Editing a minibinder against a Tat pathway signal sequence domain protein

The target was a Tat pathway signal sequence domain protein, with this sequence: MNRRLSATLATAVLAGSLTAISTPAQAAPVPGCVDAGKVFRTISAKSTKWVPTNIHSDWARPGVNITYAKNKTGSWTLTNTIGAKAELNAVLAKASASYDVALAKTWSKSDTWRYSAKVERKAGKTKGRLMMFHEAKRFAVKKTLVYNKSGRCAVKTVYKKTLTAPVKRNVNVWGIQYS

Its binding site was a surface of strands and adjoining loops. The starting design, a minibinder of 69 residues, read: QFDQEDFEKMLEKAMKKLKKRGLSFDSKEMKKELEKAAFDYFKSNGLAASKEDIGIMVKRFLEEEKEKQ

Computed backbone of the complex, before any changes:
């Protein structure tokens, strides 16, 4: 190959001869780990959590019977400890597969919410309120990267994070939240 | 506060008793009886869920038990 001396130029010109992408003429890459750059996400430490939504009564003292009845949009949104939107989406997809249930960043539903209960006396607690809880899944995610280490595939941990994500389906439980 | 593990243990105990009485774990009657047990569990623990939501919870429990077979 030779008239491509122009290597710096060669590429764009294939349909018209320019370069560079090509990088200039260079030796073939040294063989190494062909899987270098592959990423894996492993889900572990799975549990179900029931998260407090925005659907709740006012606080009341022990002994009070509370009734809640309102037409309102209930919702709950995860705290994004992952950061980047694309990475969060990848994590949620992996976790959804692991749990065999659809998870999302946010759950929401508009409804007429109704519940009544008595605030009980609890040691160390001075008040309670009716609270609607939504199903969420808590898990650890470990992201690993395969890289070339002196001609062999090696694996390093990019991060370990814990996340609690709401299920998409409308499964809710009422109870009393104490403070 | 809703204790998911305690709820699932209750369902497991109820399912075992119903199996001893001859119900298959994937029968309609098993699901119905577990929904009744779930409703009673919520009521006795100061909790509530809709009939639809209880059905979803029981269905999932039974699906998880089927995977253990």
């Amino acid at each position: 190959m030779n008239r491509r001396l122009s290597a710096t130029l060669a590429t764009a010109v294939l349909a018209g001869s320019l370069t560079a992408i090509s990088t200039p003429a260079q030796a073939a890459p040294v063989p190494g780990c062909v899987d270098a750059g592959k990423v894996f996400r492993t889900i572990s430490a799975k549990s179900t959590k029931w998260v407090p939504t925005n659907i709740h009564s006012d606080w009341a003292r022990p002994g009070v019977n509370i009734t809640y009845a309102k037409n309102k949009t209930g919702s709950w949104t995860l705290t994004n400890t992952i950061g980047a939107k694309a990475e969060l989406n990848a994590v949620l997809a992996k976790a959804s597969a692991s749990y065999d249930v659809a998870l999302a960043k946010t759950w929401s539903k508009s409804d007429t919410w109704r519940y009544s209960a008595k605030v009980e006396r609890k040691a160390g607690k001075t008040k309670g309120r009716l609270m609607m809880f939504h199903e969420a899944k808590r898990f650890a995610v470990k992201k690993t990267l395969v890289y070339n280490k002196s001609g062999r595939c090696a694996v390093k941990t990019v991060y370990k994070k814990t996340l609690t994500a709401p299920v998409k389906r409308n499964v809710n439980v009422w109870g009393i939240q104490y403070s | 506060q809703f204790d998911q593990e305690d709820f699932e243990k209750m369902l497991e105990k109820a399912m075992k008793k119903l199996k001893k009485r001859g119900l298959s774990f994937d029968s309609k009657e098993m699901k119905k009886e577990l929904e009744k047990a779930a409703f009673d569990y919520f009521k006795s623990n100061g909790l509530a869920a809709s009939k639809e939501d209880i059905g979803i919870m029981v269905k999932r429990f039974l699906e998880e038990e089927k995977e253990k077979q």

On the target, the strands presented aromatic and aliphatic residues, including Trp50, Tyr115, Val171, Val173 and Trp174, while Glu135, Lys137 and the loop residue Arg169 formed a patch of mixed charge. The binder met this site with its N-terminal region, helix 2, the following loop and helix 3.

All structures and effects on binding were computed, not measured, and reflect a prediction model's judgment of the interface. Each round edited the template, meaning the best design so far.

1. The edit Arg60→Trp, in binder helix 3, replaced an arginine that formed a salt bridge with target Glu135, lay near target Lys137 and rested against target Arg169. The modelled interaction got weaker, and the template was kept. Tryptophan still touched target Arg169, but that contact probably could not repay the lost salt bridge.

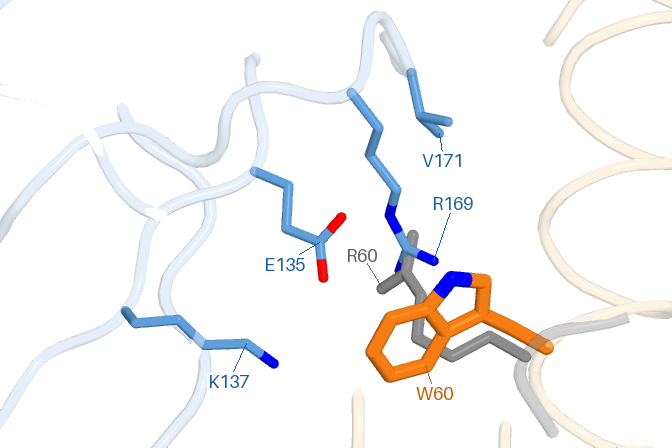
Arg60→Trp, with the old side chain in gray, the new one in orange, and target Glu135, Lys137, Arg169 and Val171 in blue. Throughout, dashed lines are the polar contacts of just the one model drawn; a bond that most other predictions lack is treated as absent in the text.

2. Ala49→Tyr enlarged a residue in the binder's loop that had only grazed target Asn172 and Val173. The result was a large predicted loss, so alanine stayed. Tyrosine reached target Phe133, Val173, Trp174 and Gly175, but the binder shifted and its N-terminal contacts rearranged. The ring apparently made room for itself at the expense of the overall fit.

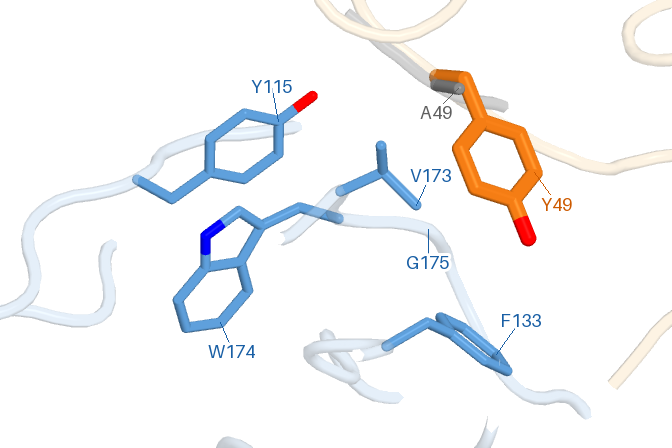
Ala49→Tyr near target Phe133, Val173, Trp174 and Gly175, with the earlier binder superposed on the variant.

3. Ala48→Val altered the neighbouring loop residue, which lay against target Tyr115 and shared a backbone-to-backbone hydrogen bond with target Trp174. By the model, this variant was less likely to bind, and it was dropped. Valine preserved both interactions, so the contacts did not explain the loss. Its branched side chain may have strained the loop.

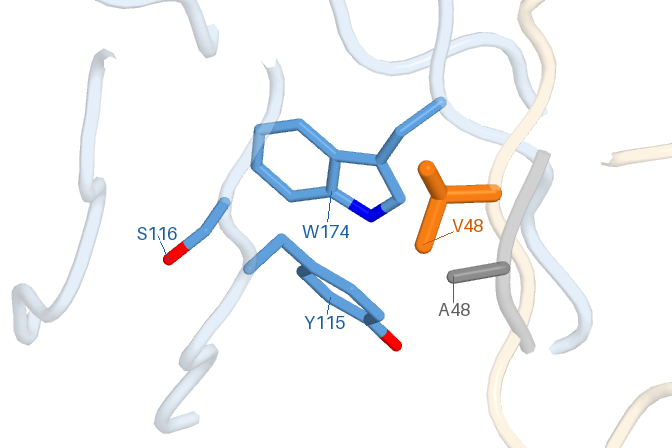
Ala48→Val beside target Tyr115, Ser116 and Trp174.

4. Arg60→Leu put an aliphatic side chain in place of the binder arginine that paired with target Glu135 and leaned on target Arg169. A predicted loss left the template unchanged. Leucine hardly reached the charged patch, and binder Gln4 lost its contact with target Thr48. Together with round 1, this suggested that hydrophobic residues were poor partners for the patch.

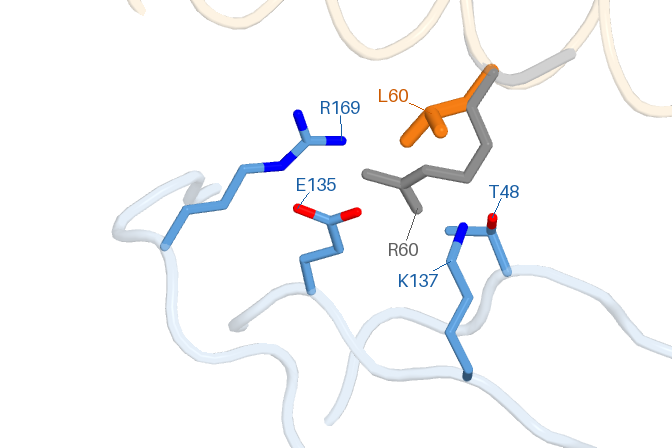
Arg60→Leu near target Thr48, Glu135, Lys137 and Arg169, with the earlier binder superposed on the variant.

5. This round combined Lys19→Glu, Leu47→Phe and Arg60→Glu. In the binder, Lys19 of helix 1 had no lasting target contact, Leu47 in the loop touched target Val173, and Arg60 paired with target Glu135. The modelled interaction got stronger, and all three edits entered the template. Binder Glu19 stayed out of the interface, Phe47 covered target Val173 and Gly175, and Glu60 formed a salt bridge with target Arg169 despite lying near the like-charged Glu135. Binder Phe2 lost contact with target Val173. Broader packing or the new charge pairing could have helped, but no edit was tested alone.

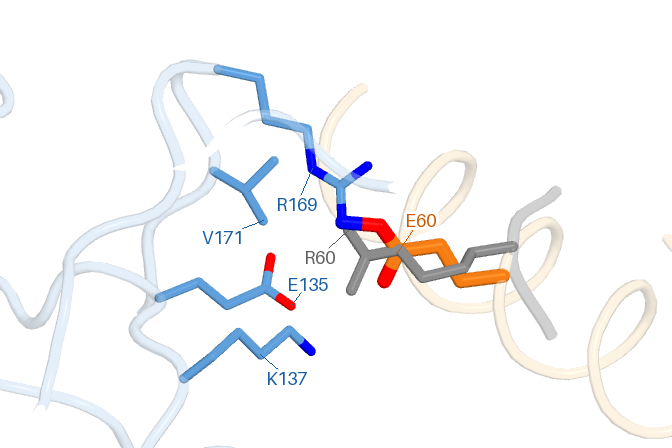
Arg60→Glu among target Glu135, Lys137, Arg169 and Val171.

6. Ala48→Asn introduced a polar amide where the binder's alanine met target Tyr115 and bonded to the backbone of target Trp174. The model made this variant far less likely to bind, and it was set aside. It could not be placed reliably, leaving its contacts unknown. Since valine had also fared worse, limited room was a plausible common cause.

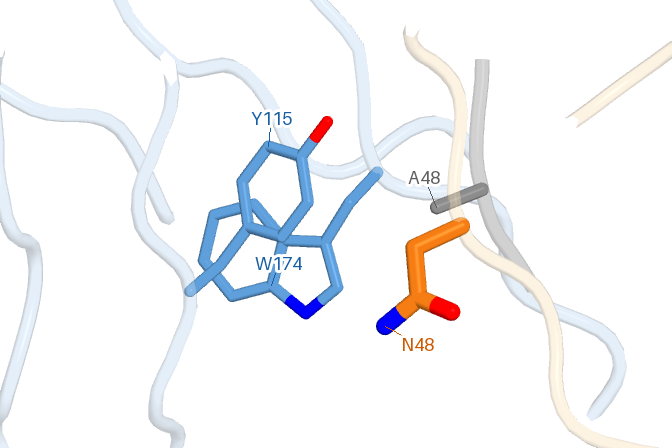
Ala48→Asn with target Tyr115 and Trp174.

7. Phe2→Trp, Gly46→Val and Ala49→Asp were made together in the binder's loop regions. Phe2 had rested on target Trp50, Gly46 had brushed target Tyr115 and Trp174 through Ile176, and Ala49 had skimmed target Asn172 and Val173. The predicted loss was large, and none of the edits was kept. No dependable bound arrangement emerged. Added bulk, lost glycine flexibility or a charge beside a nonpolar surface might each have contributed.

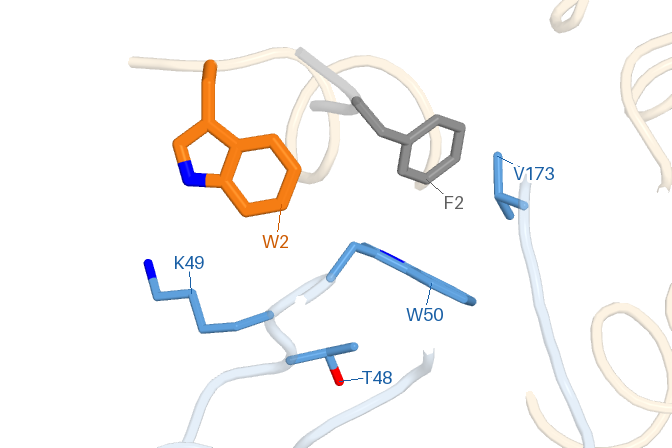
Phe2→Trp near target Thr48, Lys49, Trp50 and Val173, with the variant superposed on the earlier design.

8. Phe47→Glu and Ala48→Ser in the binder's loop came with Ile56→Met in helix 3. On the target, the phenylalanine had covered Val173 and Gly175, the alanine had met Tyr115 and Trp174, and the isoleucine had touched Arg169 and Val171. The modelled interaction became much weaker, so the template stood. The binder's position was too uncertain to read contacts. Placing a carboxylate on a nonpolar surface was a reasonable suspect, though the edits could not be separated.

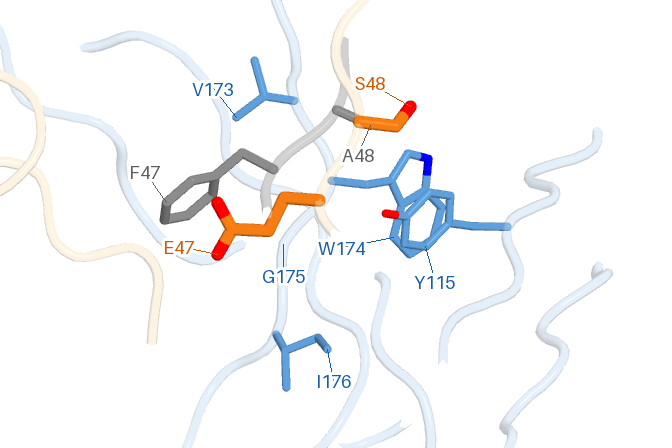
Phe47→Glu and Ala48→Ser alongside target Tyr115, Val173, Trp174 and Gly175.

9. Phe47→Val, on its own, removed the binder ring that lay over target Val173 and Gly175. This brought a large predicted loss, and phenylalanine was retained. The model found no convincing placement for the variant. Valine is hydrophobic but shorter than leucine or phenylalanine, so this position probably needed reach as well as nonpolar character.

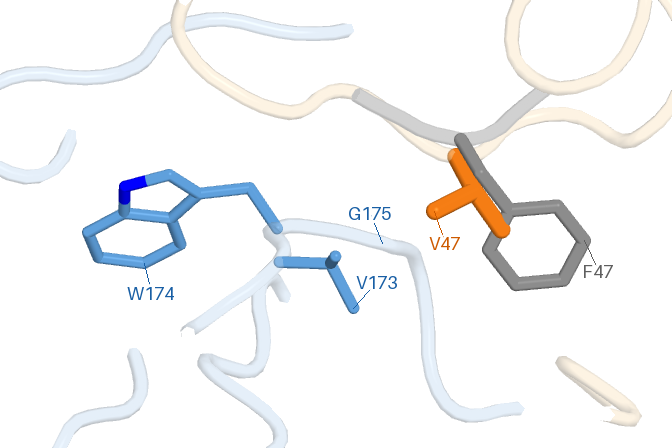
Phe47→Val opposite target Val173, Trp174 and Gly175.

10. Gln4→His changed a residue in binder helix 1 that touched target Thr48 and hydrogen-bonded to target Trp50. The design was more likely to bind, by the model, and became the template. Histidine gave up the hydrogen bond but lay against target Thr48, Lys49 and Trp50. Binder Phe7 and Phe42 also settled onto target Trp50, with Phe42 regaining target Val173. The gain may have come from a tighter aromatic cluster around the tryptophan.

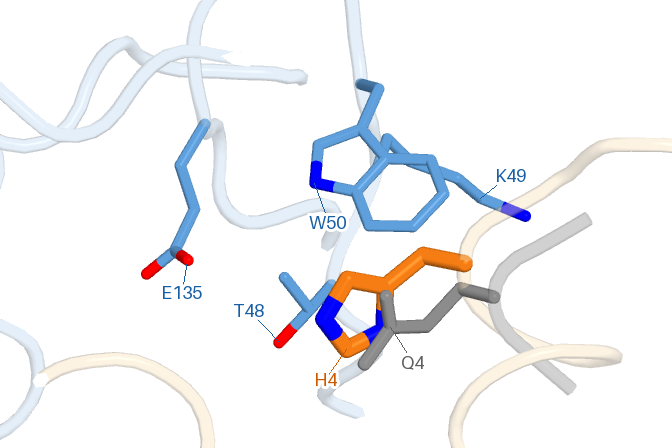
Gln4→His beside target Thr48, Lys49, Trp50 and Glu135.

11. Phe7→Leu, also in binder helix 1, exchanged a ring touching target Trp50 for a smaller aliphatic group. Predicted binding fell sharply, and the edit was discarded. With no trustworthy model of the complex, the reason could only be inferred: leucine probably lacked the size or flat face needed to engage the tryptophan.

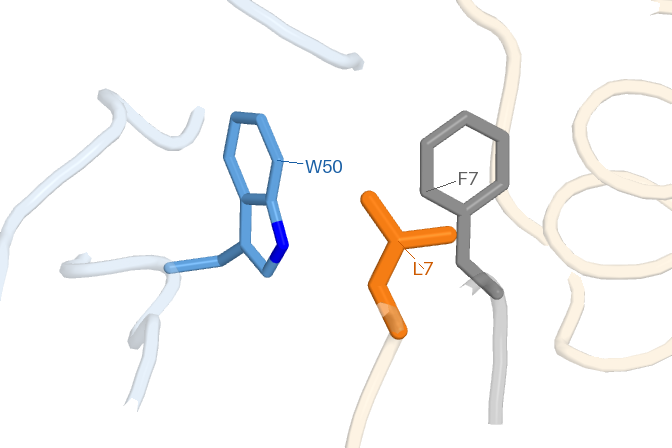
Phe7→Leu next to target Trp50.

12. Ala49→Phe placed a ring where the binder's loop had made only glancing contact with target Tyr115, Asn172 and Val173. The modelled interaction was far weaker, and the template kept alanine. The variant had no well-defined position on the target. Because tyrosine had behaved similarly, bulk seemed a likelier problem here than tyrosine's hydroxyl group.

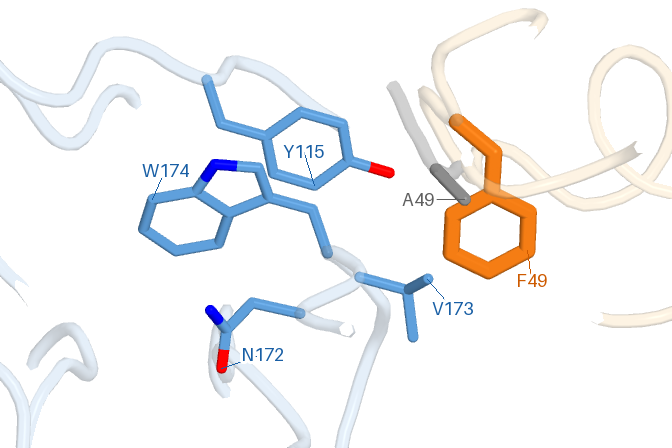
Ala49→Phe with target Tyr115, Asn172, Val173 and Trp174.

13. Ile56→Gln put a polar residue where binder helix 3 pressed against target Arg169 and Val171. It gave a predicted loss and was not carried forward. Glutamine held only target Val171. Farther away, binder His4 traded its contact with target Lys49 for a hydrogen bond to target Trp50, from which binder Phe7 and Phe42 withdrew. Isoleucine's packing may therefore have helped seat the whole binder.

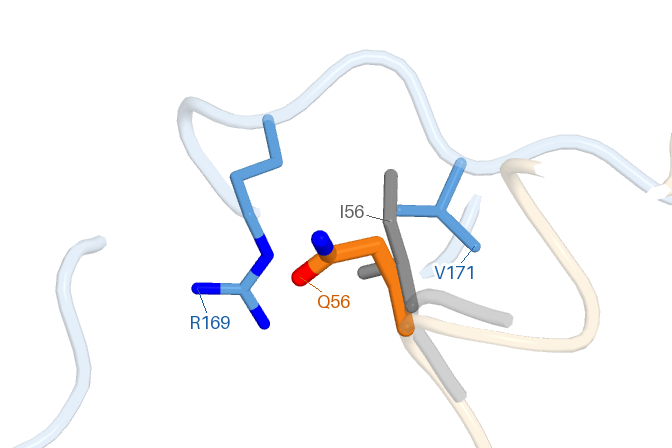
Ile56→Gln facing target Arg169 and Val171.

14. Phe2→Tyr added a hydroxyl to the binder's N-terminal ring, which in this template contacted target Trp50 and Val173. By the model, binding became much less likely, so the template stayed as it was. Tyrosine scarcely met target Trp50, and binder Met57 lost target Val173, although binder Glu8 gained a salt bridge with target Lys137. The cost of burying a hydroxyl may have pushed the ring off this surface.

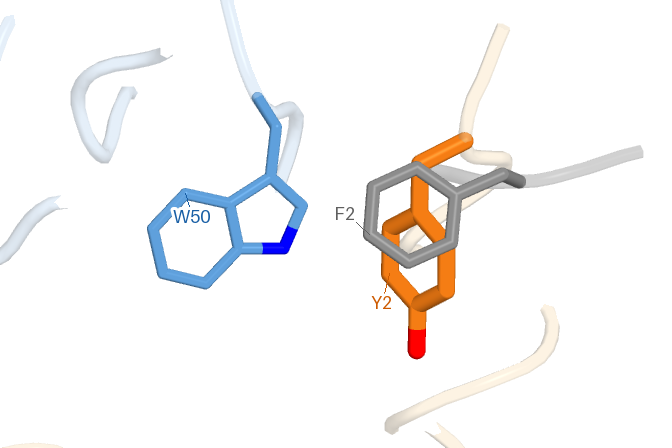
Phe2→Tyr near target Trp50, with the earlier binder superposed on the variant.

15. Asp53→Ser shortened a residue in binder helix 3 that touched target Val171 and hydrogen-bonded to the backbone of target Asn172. The outcome was a predicted gain, and the edit joined the template. Serine kept both interactions and added a hydrogen bond to the backbone of target Asn170. Its small hydroxyl, able to donate as well as accept, probably suited this backbone better than a carboxylate.

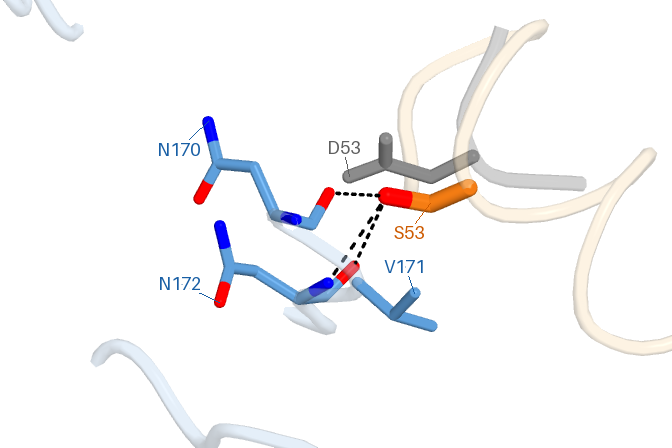
Asp53→Ser beside target Asn170, Val171 and Asn172.

The best design came from round 15 and carried Gln4→His, Lys19→Glu, Leu47→Phe, Asp53→Ser and Arg60→Glu. Its interface was confidently predicted, and its modelled interaction was much stronger than the starting design's. Its sequence was: QFDHEDFEKMLEKAMKKLEKRGLSFDSKEMKKELEKAAFDYFKSNGFAASKESIGIMVKEFLEEEKEKQ

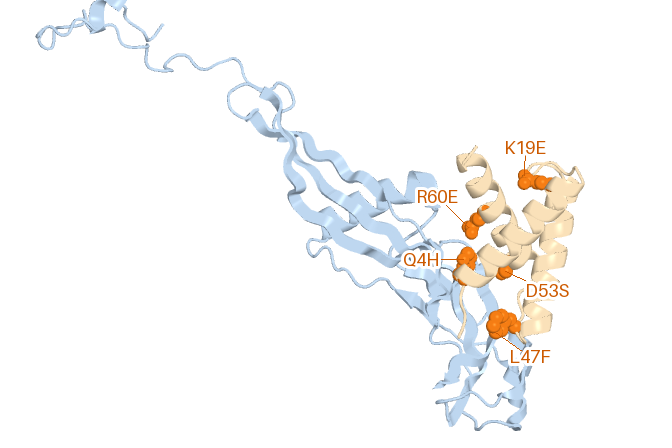
The whole final complex, with the target in pale blue, the binder in pale orange, and side chains that differ from the start as orange spheres.

For this target, the predictions favored surrounding target Trp50 with binder Phe2, His4, Phe7, Phe42 and Met57. They also favored a large hydrophobic residue at binder position 47 over target Val173 and Gly175, followed by alanines at 48 and 49, where the loop met the backbone of target Trp174. In binder helix 3, they preferred a small hydrogen-bonding residue at 53, a hydrophobic one at 56 and a charged one at 60. In the final model, binder Glu60 paired with target Lys137 and Arg169, and the unedited binder Glu64 with target Lys46. The binder changes to avoid, by the same predictions, were larger side chains at 48 or 49, a smaller aliphatic one at 7, valine at 47, tyrosine at 2, glutamine at 56 and hydrophobic residues at 60.